Client: My target is ureidoglycolate lyase from Acuticoccus, possibly just one domain of it: MTGQDLVAVWATPDSFAPYGALVPVPQDGARVPLPETFPGERTAGEPRLAMNAIAPAAGAVPLMLERHPYSVQMFVPLGEEPLLAVVASPDLDRPGRGDLRAFKIPARHAVVYRAGTWHLGMAALTGPTAFAVFIRRMADGRDTEFFDLQGVAEIVV

My starting design is a 92-residue minibinder: MTKEEGLEILRKIINDEIEDVEEGKKELVKVISKVLPEEFKLLKANNYFSIDADEDNSDIKGNGFDADSSDAEIKKFLKVLARYLLRELKKQ

In silico complex, binder last:
Amino acid sequence: MTGQDLVAVWATPDSFAPYGALVPVPQDGARVPLPETFPGERTAGEPRLAMNAIAPAAGAVPLMLERHPYSVQMFVPLGEEPLLAVVASPDLDRPGRGDLRAFKIPARHAVVYRAGTWHLGMAALTGPTAFAVFIRRMADGRDTEFFDLQGVAEIVV
Amino acid sequence: MTKEEGLEILRKIINDEIEDVEEGKKELVKVISKVLPEEFKLLKANNYFSIDADEDNSDIKGNGFDADSSDAEIKKFLKVLARYLLRELKKQ
Repeated sequence: MTGQDLVAVWATPDSFAPYGALVPVPQDGARVPLPETFPGERTAGEPRLAMNAIAPAAGAVPLMLERHPYSVQMFVPLGEEPLLAVVASPDLDRPGRGDLRAFKIPARHAVVYRAGTWHLGMAALTGPTAFAVFIRRMADGRDTEFFDLQGVAEIVV
Repeated sequence: MTKEEGLEILRKIINDEIEDVEEGKKELVKVISKVLPEEFKLLKANNYFSIDADEDNSDIKGNGFDADSSDAEIKKFLKVLARYLLRELKKQ
């Protein structure tokens, strides 16, 4: 395994906590709110809700990181396929390769990124799937930041 | 399209010389499809473009972008992609 590989591990609420929350999809008529903020965050912008159809990541993944400093980003699964998230801490201004963590998200769990969590595009783990995504957007574009690590990585699942 | 023509288009995107977002998308897709076909395949496989399914040839996918993204957000992403592609094209 080369130093360019990212090894994905199954996420738990504790291991994912620095980056956001995992919320099991409820059953039996239960209702579960999704966190719209985390302590100390200020959110801004207009709410946007969309649905994405996605495939598993293939080959080397370009390490073009994105984050949203003023919004939480929520991913609610519409299928049974686990998701694959690649993230870095929102506390970092300039994340390096060693700061990246790859997570296999258990099936039927919503993912909620803290404001500012660096991420690659959410992918399916092994087969195509879909999710609903919620975020707030600001018209002047200041809620979207990029950091390009200028390389690629293979994700080992 | 030649390598030099591709480099010039990418430089224009990076330097904000293409004001219209839809033109920027079209020009970027033209460069990548003509002179960087392997990078195009890689980016599509990683959900950065939705050209093949329900899209016209300029739609951008992934990372939370949607049809309601602001011009400012789309321009930022076009520059990131253009810088990536410029580096790859110079390797040729």

Where does it sit?

Consultant: Across target strands carrying M64, R137, F146 and D148, and the neighbouring loops. All the structures and binding effects here are model predictions, not experimental findings.

Client: The first step is E73G, in binder helix 4. Does it cost us any binding?

Consultant: Yes, predicted binding falls sharply. Binder E73 forms a salt bridge with target R137, hydrogen-bonds to T144 and lies against G141. Glycine offers no side chain and can loosen a helix; the variant has no reliable placement.

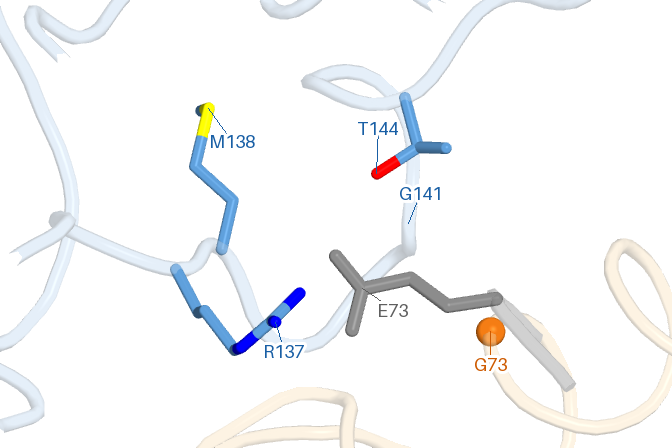
E73G overlaid on the earlier pose near target R137, G141 and T144, with the old side chain gray, the new residue orange and target residues blue. The close-ups each come from a single predicted structure, whose polar contacts are dashed; the description keeps to bonds found in a majority of the models.

Client: Would A45F, G64A and E73S together change binding?

Consultant: Yes, it is predicted to be far weaker, with no dependable pose. Binder A45, in helix 3, only grazes target P56 to A58, while loop residue G64 hydrogen-bonds to target R137 through its backbone. Losing the acid at 73 could be enough, but the swaps aren't separated.

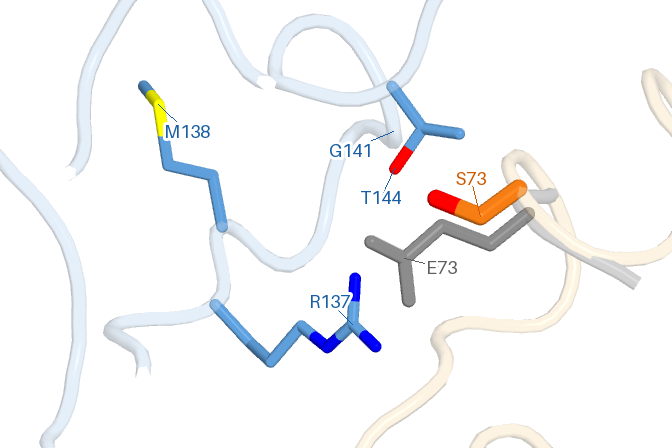
E73S with target R137, G141 and T144.

Client: Is complex formation favoured or disfavoured by D66A, in the binder's loop?

Consultant: Favoured in the model, so this becomes the working design. Binder D66 gives up its salt bridge with target R137, and alanine makes no lasting contact, but binder D68 takes over the pairing. Perhaps the two aspartates were competing for one arginine.

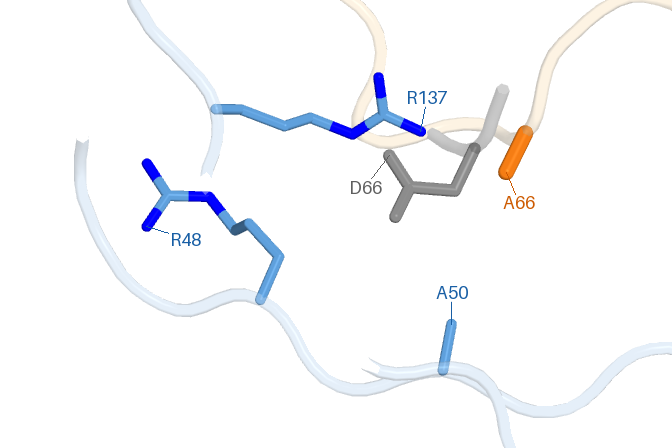
D66A with target R48, A50 and R137.

Client: Does A66E then cost us anything?

Consultant: Yes, a great deal of predicted binding, so alanine stays. Neither residue holds a target contact. Binder L43 gains packing on target P62, but binder N63, D68 and L81 lose theirs on target G121, R137 and M64. An unpartnered charge may unsettle the loop in this setting.

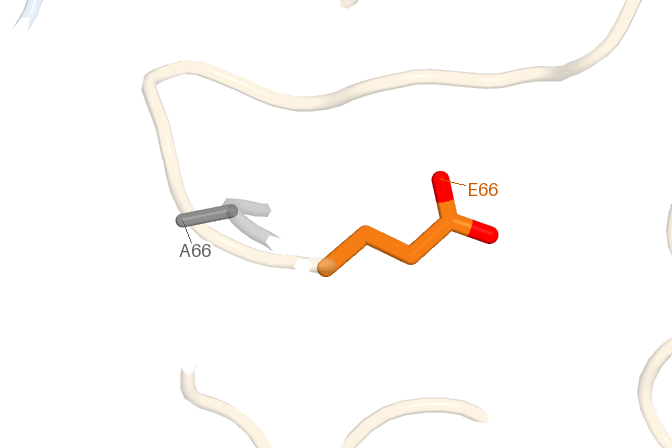
A66E, with no target residue close enough to draw.

Client: Would L42V, Y84K and K91R make it bind differently?

Consultant: Essentially no differently, as predicted, and they aren't kept. In helix 3, valine retains leucine's contact with target P62 but not A60. In helix 4, lysine trades tyrosine's packing on target P62 for a salt bridge with D148, still touching M64. Binder 91 stays uninvolved, while N46 and N47 lose hydrogen bonds to the target backbone. Gains and losses may cancel.

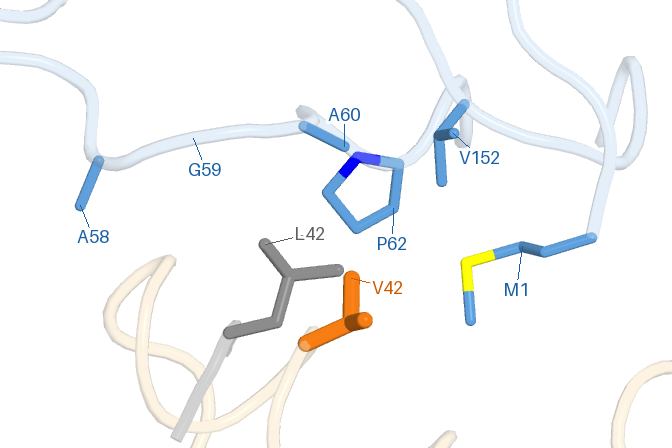
L42V with target A60, P62 and V152.

Client: Do N46R, A72G and E73D favour the complex?

Consultant: They strongly disfavour it in the prediction, leaving no trustworthy pose. Binder N46 hydrogen-bonds to the backbone of target A58 and rests on V61, where arginine may be too bulky. Binder A72 only brushes target A139 to G141, and aspartate keeps the charge at 73 with less reach. No single swap can be blamed.

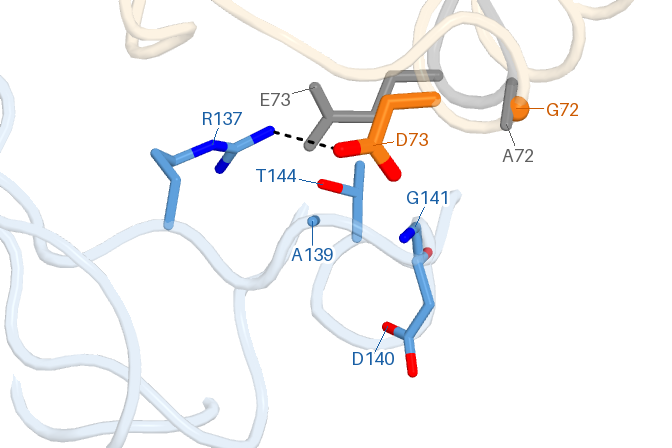
E73D and A72G with target R137, D140, G141 and T144.

Client: Is there a binding cost to the loop swaps D56K, N63M and F65I?

Consultant: Yes, computed binding drops, so we leave them. Binder 56 makes no stable contact either way. Methionine at 63 lies against target E66 instead of G121, and isoleucine at 65 scarcely reaches target F146, where phenylalanine packed. Binder G64 gains a backbone hydrogen bond to target E66, but D68 loses packing on target R137. The loop may simply fit less well.

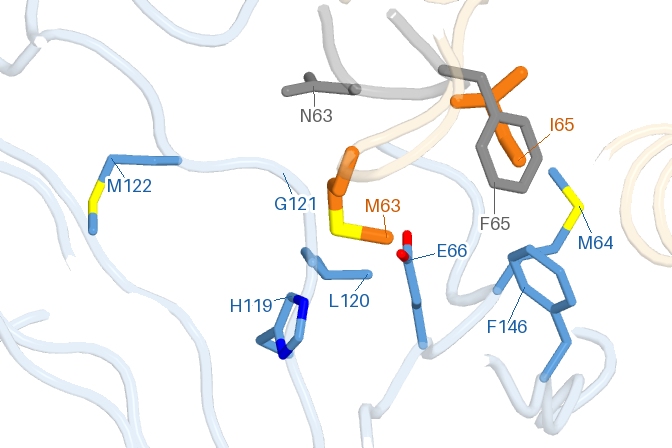
N63M and F65I with target E66, G121 and F146.

Client: Would A72E, E73T and F77L alter binding?

Consultant: Yes, it is expected to be much weaker, with no convincing placement. Threonine cannot form the salt bridge to target R137, leucine removes an aromatic ring from against target F146, and glutamate at binder 72 would sit near the target's acidic D140. Any of these could contribute.

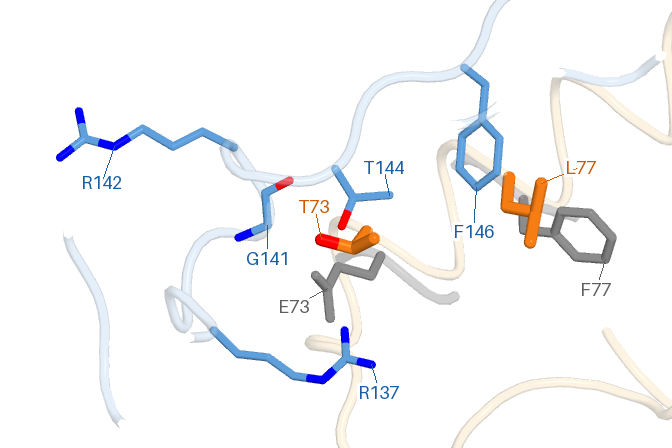
E73T and F77L overlaid on the earlier pose, with target R137, T144 and F146.

Client: Is the complex favoured by L42F, N46R and K76N?

Consultant: It is heavily disfavoured in the model, and the pose is uncertain. Larger side chains might crowd target A60 to P62. Asparagine may also be too short to replace binder K76, which hydrogen-bonds to the backbone of target G141 and T144 and lies along F146. Both sets containing N46R fare badly, though neither isolates it.

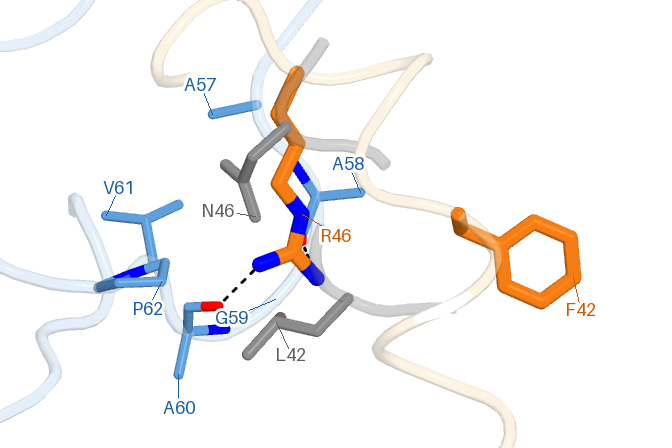
N46R and L42F with target A58, A60, V61 and P62.

Client: Do A66E, A67G and Y84R cost us binding?

Consultant: No, they gain predicted binding, and all three enter the working design. Binder R84 keeps tyrosine's packing on target P62 and M64, adds a salt bridge with D148, touches Q150 and hydrogen-bonds to the G151 backbone. That suits a long chain with a charged tip between hydrophobic and acidic residues.

Binder E66 now hydrogen-bonds to target Q73, while G67 has no persistent contact. Since A66E alone fared badly, context matters; glycine might let the loop adjust. The credit belongs to the set.

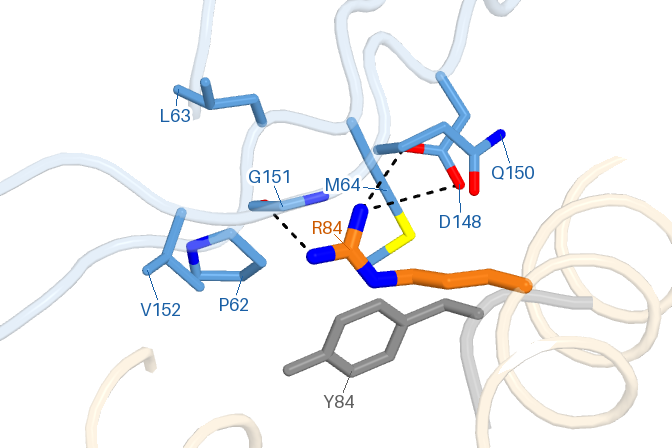
Y84R with target P62, M64, D148, Q150 and G151.

Client: Would N63Y, E73I, F77G and R87K bind any differently from that working design?

Consultant: Yes, more weakly by prediction, and the pose shifts. Binder Y63 packs on target M64, L65 and F146 and hydrogen-bonds to the L65 backbone. However, binder I73 loses the polar bonds to target R137 and T144, G77 leaves target M64 and hardly meets F146, and K87 loses the hydrogen bond to target Q150. The new packing apparently can't compensate.

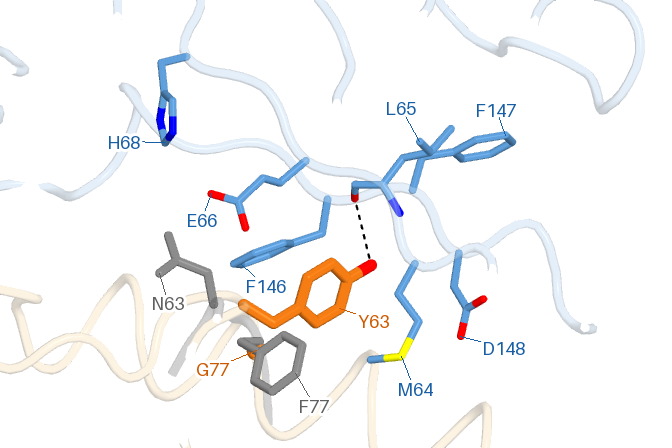
N63Y and F77G with target M64, L65, E66 and F146.

Client: Is formation favoured or disfavoured by D16G?

Consultant: Neither; the prediction is about level, and we keep aspartate. This binder loop position has no regular target contact with either residue, which probably explains it.

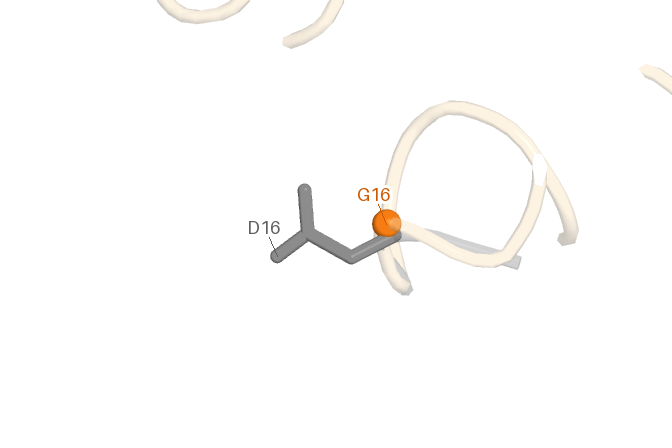
D16G, with no target residue within drawing range.

Client: Does R11K, in binder helix 1, cost anything?

Consultant: No cost; predicted binding holds, and the working design is unchanged. Both residues are positive and neither engages the target. Binder E73 loses some packing on target R137, with little apparent consequence.

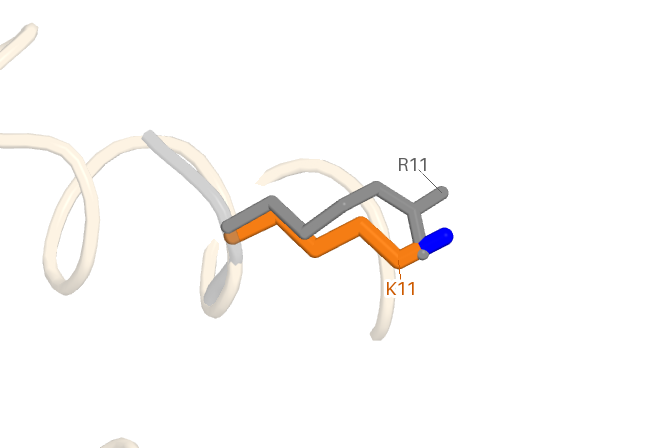
R11K, with no target residue near enough to show.

Client: Would F65L leave it binding differently?

Consultant: Essentially no differently in the model, so phenylalanine stays. In this working design, binder F65 has no consistent target contact. Leucine picks up packing on target E66, but that brings no evident benefit.

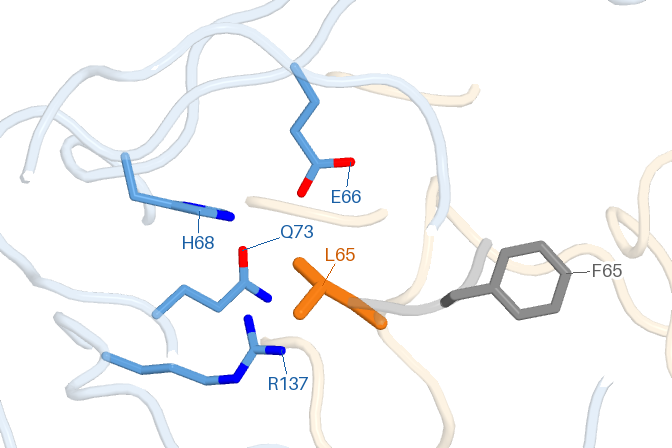
F65L, with the old binder overlaid on the new pose, near target E66, H68, Q73 and R137.

Client: Is the complex favoured by F65V, K76Y and R84V?

Consultant: It is predicted to be strongly disfavoured, without a credible pose. Binder F65 has little contact to lose. But tyrosine removes the amine suited to the backbone of target G141 and T144, and valine at binder 84 cannot pair with target D148. Those two losses are plausible causes, though not isolated.

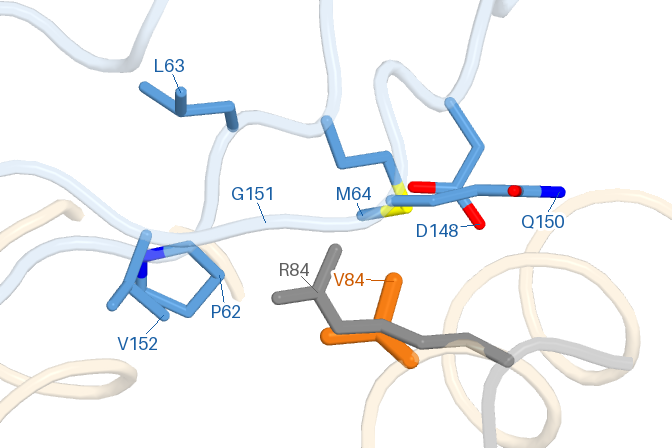
R84V with target P62, M64, D148 and G151.

Client: Do I32L, S33I, E73D and V80A cost us binding?

Consultant: No, modelled binding improves, and all four are carried forward. Binder D73 keeps the salt bridge with target R137 and the hydrogen bond to T144, despite losing glutamate's packing. Binder A80 still touches target F146, R84 loses packing on target Q150, and positions 32 and 33 in helix 2 stay off the interface. The contacts don't explain the gain. Aspartate can evidently serve at 73, which casts more suspicion on its earlier companions, N46R and A72G.

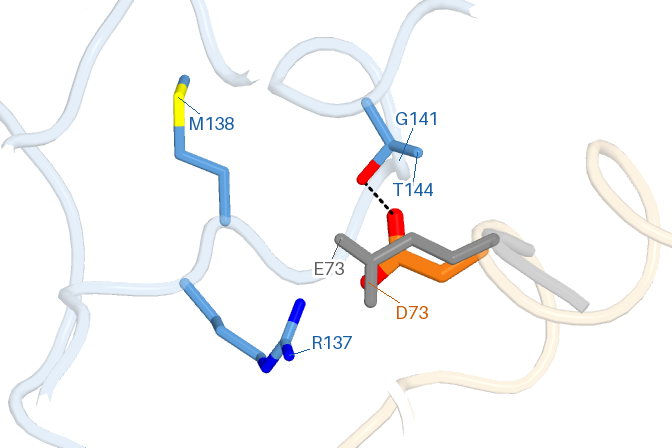
E73D with target R137, G141 and T144.

Client: Which design is best overall?

Consultant: That one, predicted to bind far better than the start, with a confidently modelled interface. It carries I32L, S33I, D66E, A67G, E73D, V80A and Y84R: MTKEEGLEILRKIINDEIEDVEEGKKELVKVLIKVLPEEFKLLKANNYFSIDADEDNSDIKGNGFEGDSSDADIKKFLKALARRLLRELKKQ

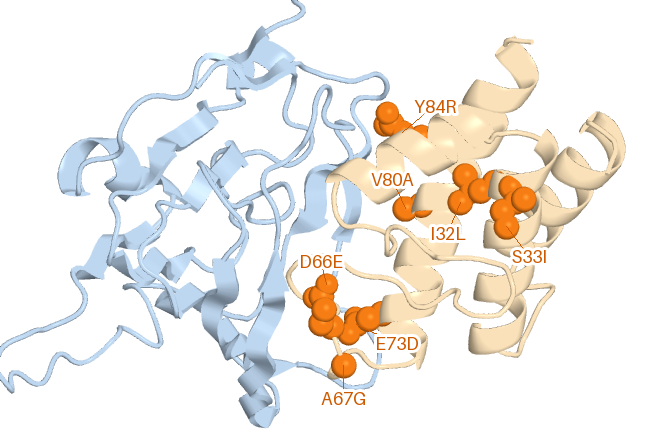
The final complex, with the target pale blue, the binder pale orange and side chains that differ from the start as orange spheres.

Client: So what does this target want from a binder?

Consultant: The predictions favour an acid at binder 73, glutamate or aspartate, facing target R137 and T144, with binder D68 also pairing with R137. They favour lysine at binder 76 for the backbone of target G141 and T144, and hydrophobic F77 and L81 over the target's M64 and F146 patch, with alanine sufficient at 80.

Arginine at binder 84 suits target P62, M64 and D148, while binder R87 hydrogen-bonds to target Q150. Binder L42 and N46 cover target A60 to P62. Much of this support comes from contacts and grouped swaps.

The predictions argue against removing the acid at 73, which fares worse every time, and against adding glutamate at 66 on its own. More tentatively, avoid arginine at 46, replacing K76 or F77, and valine at 84.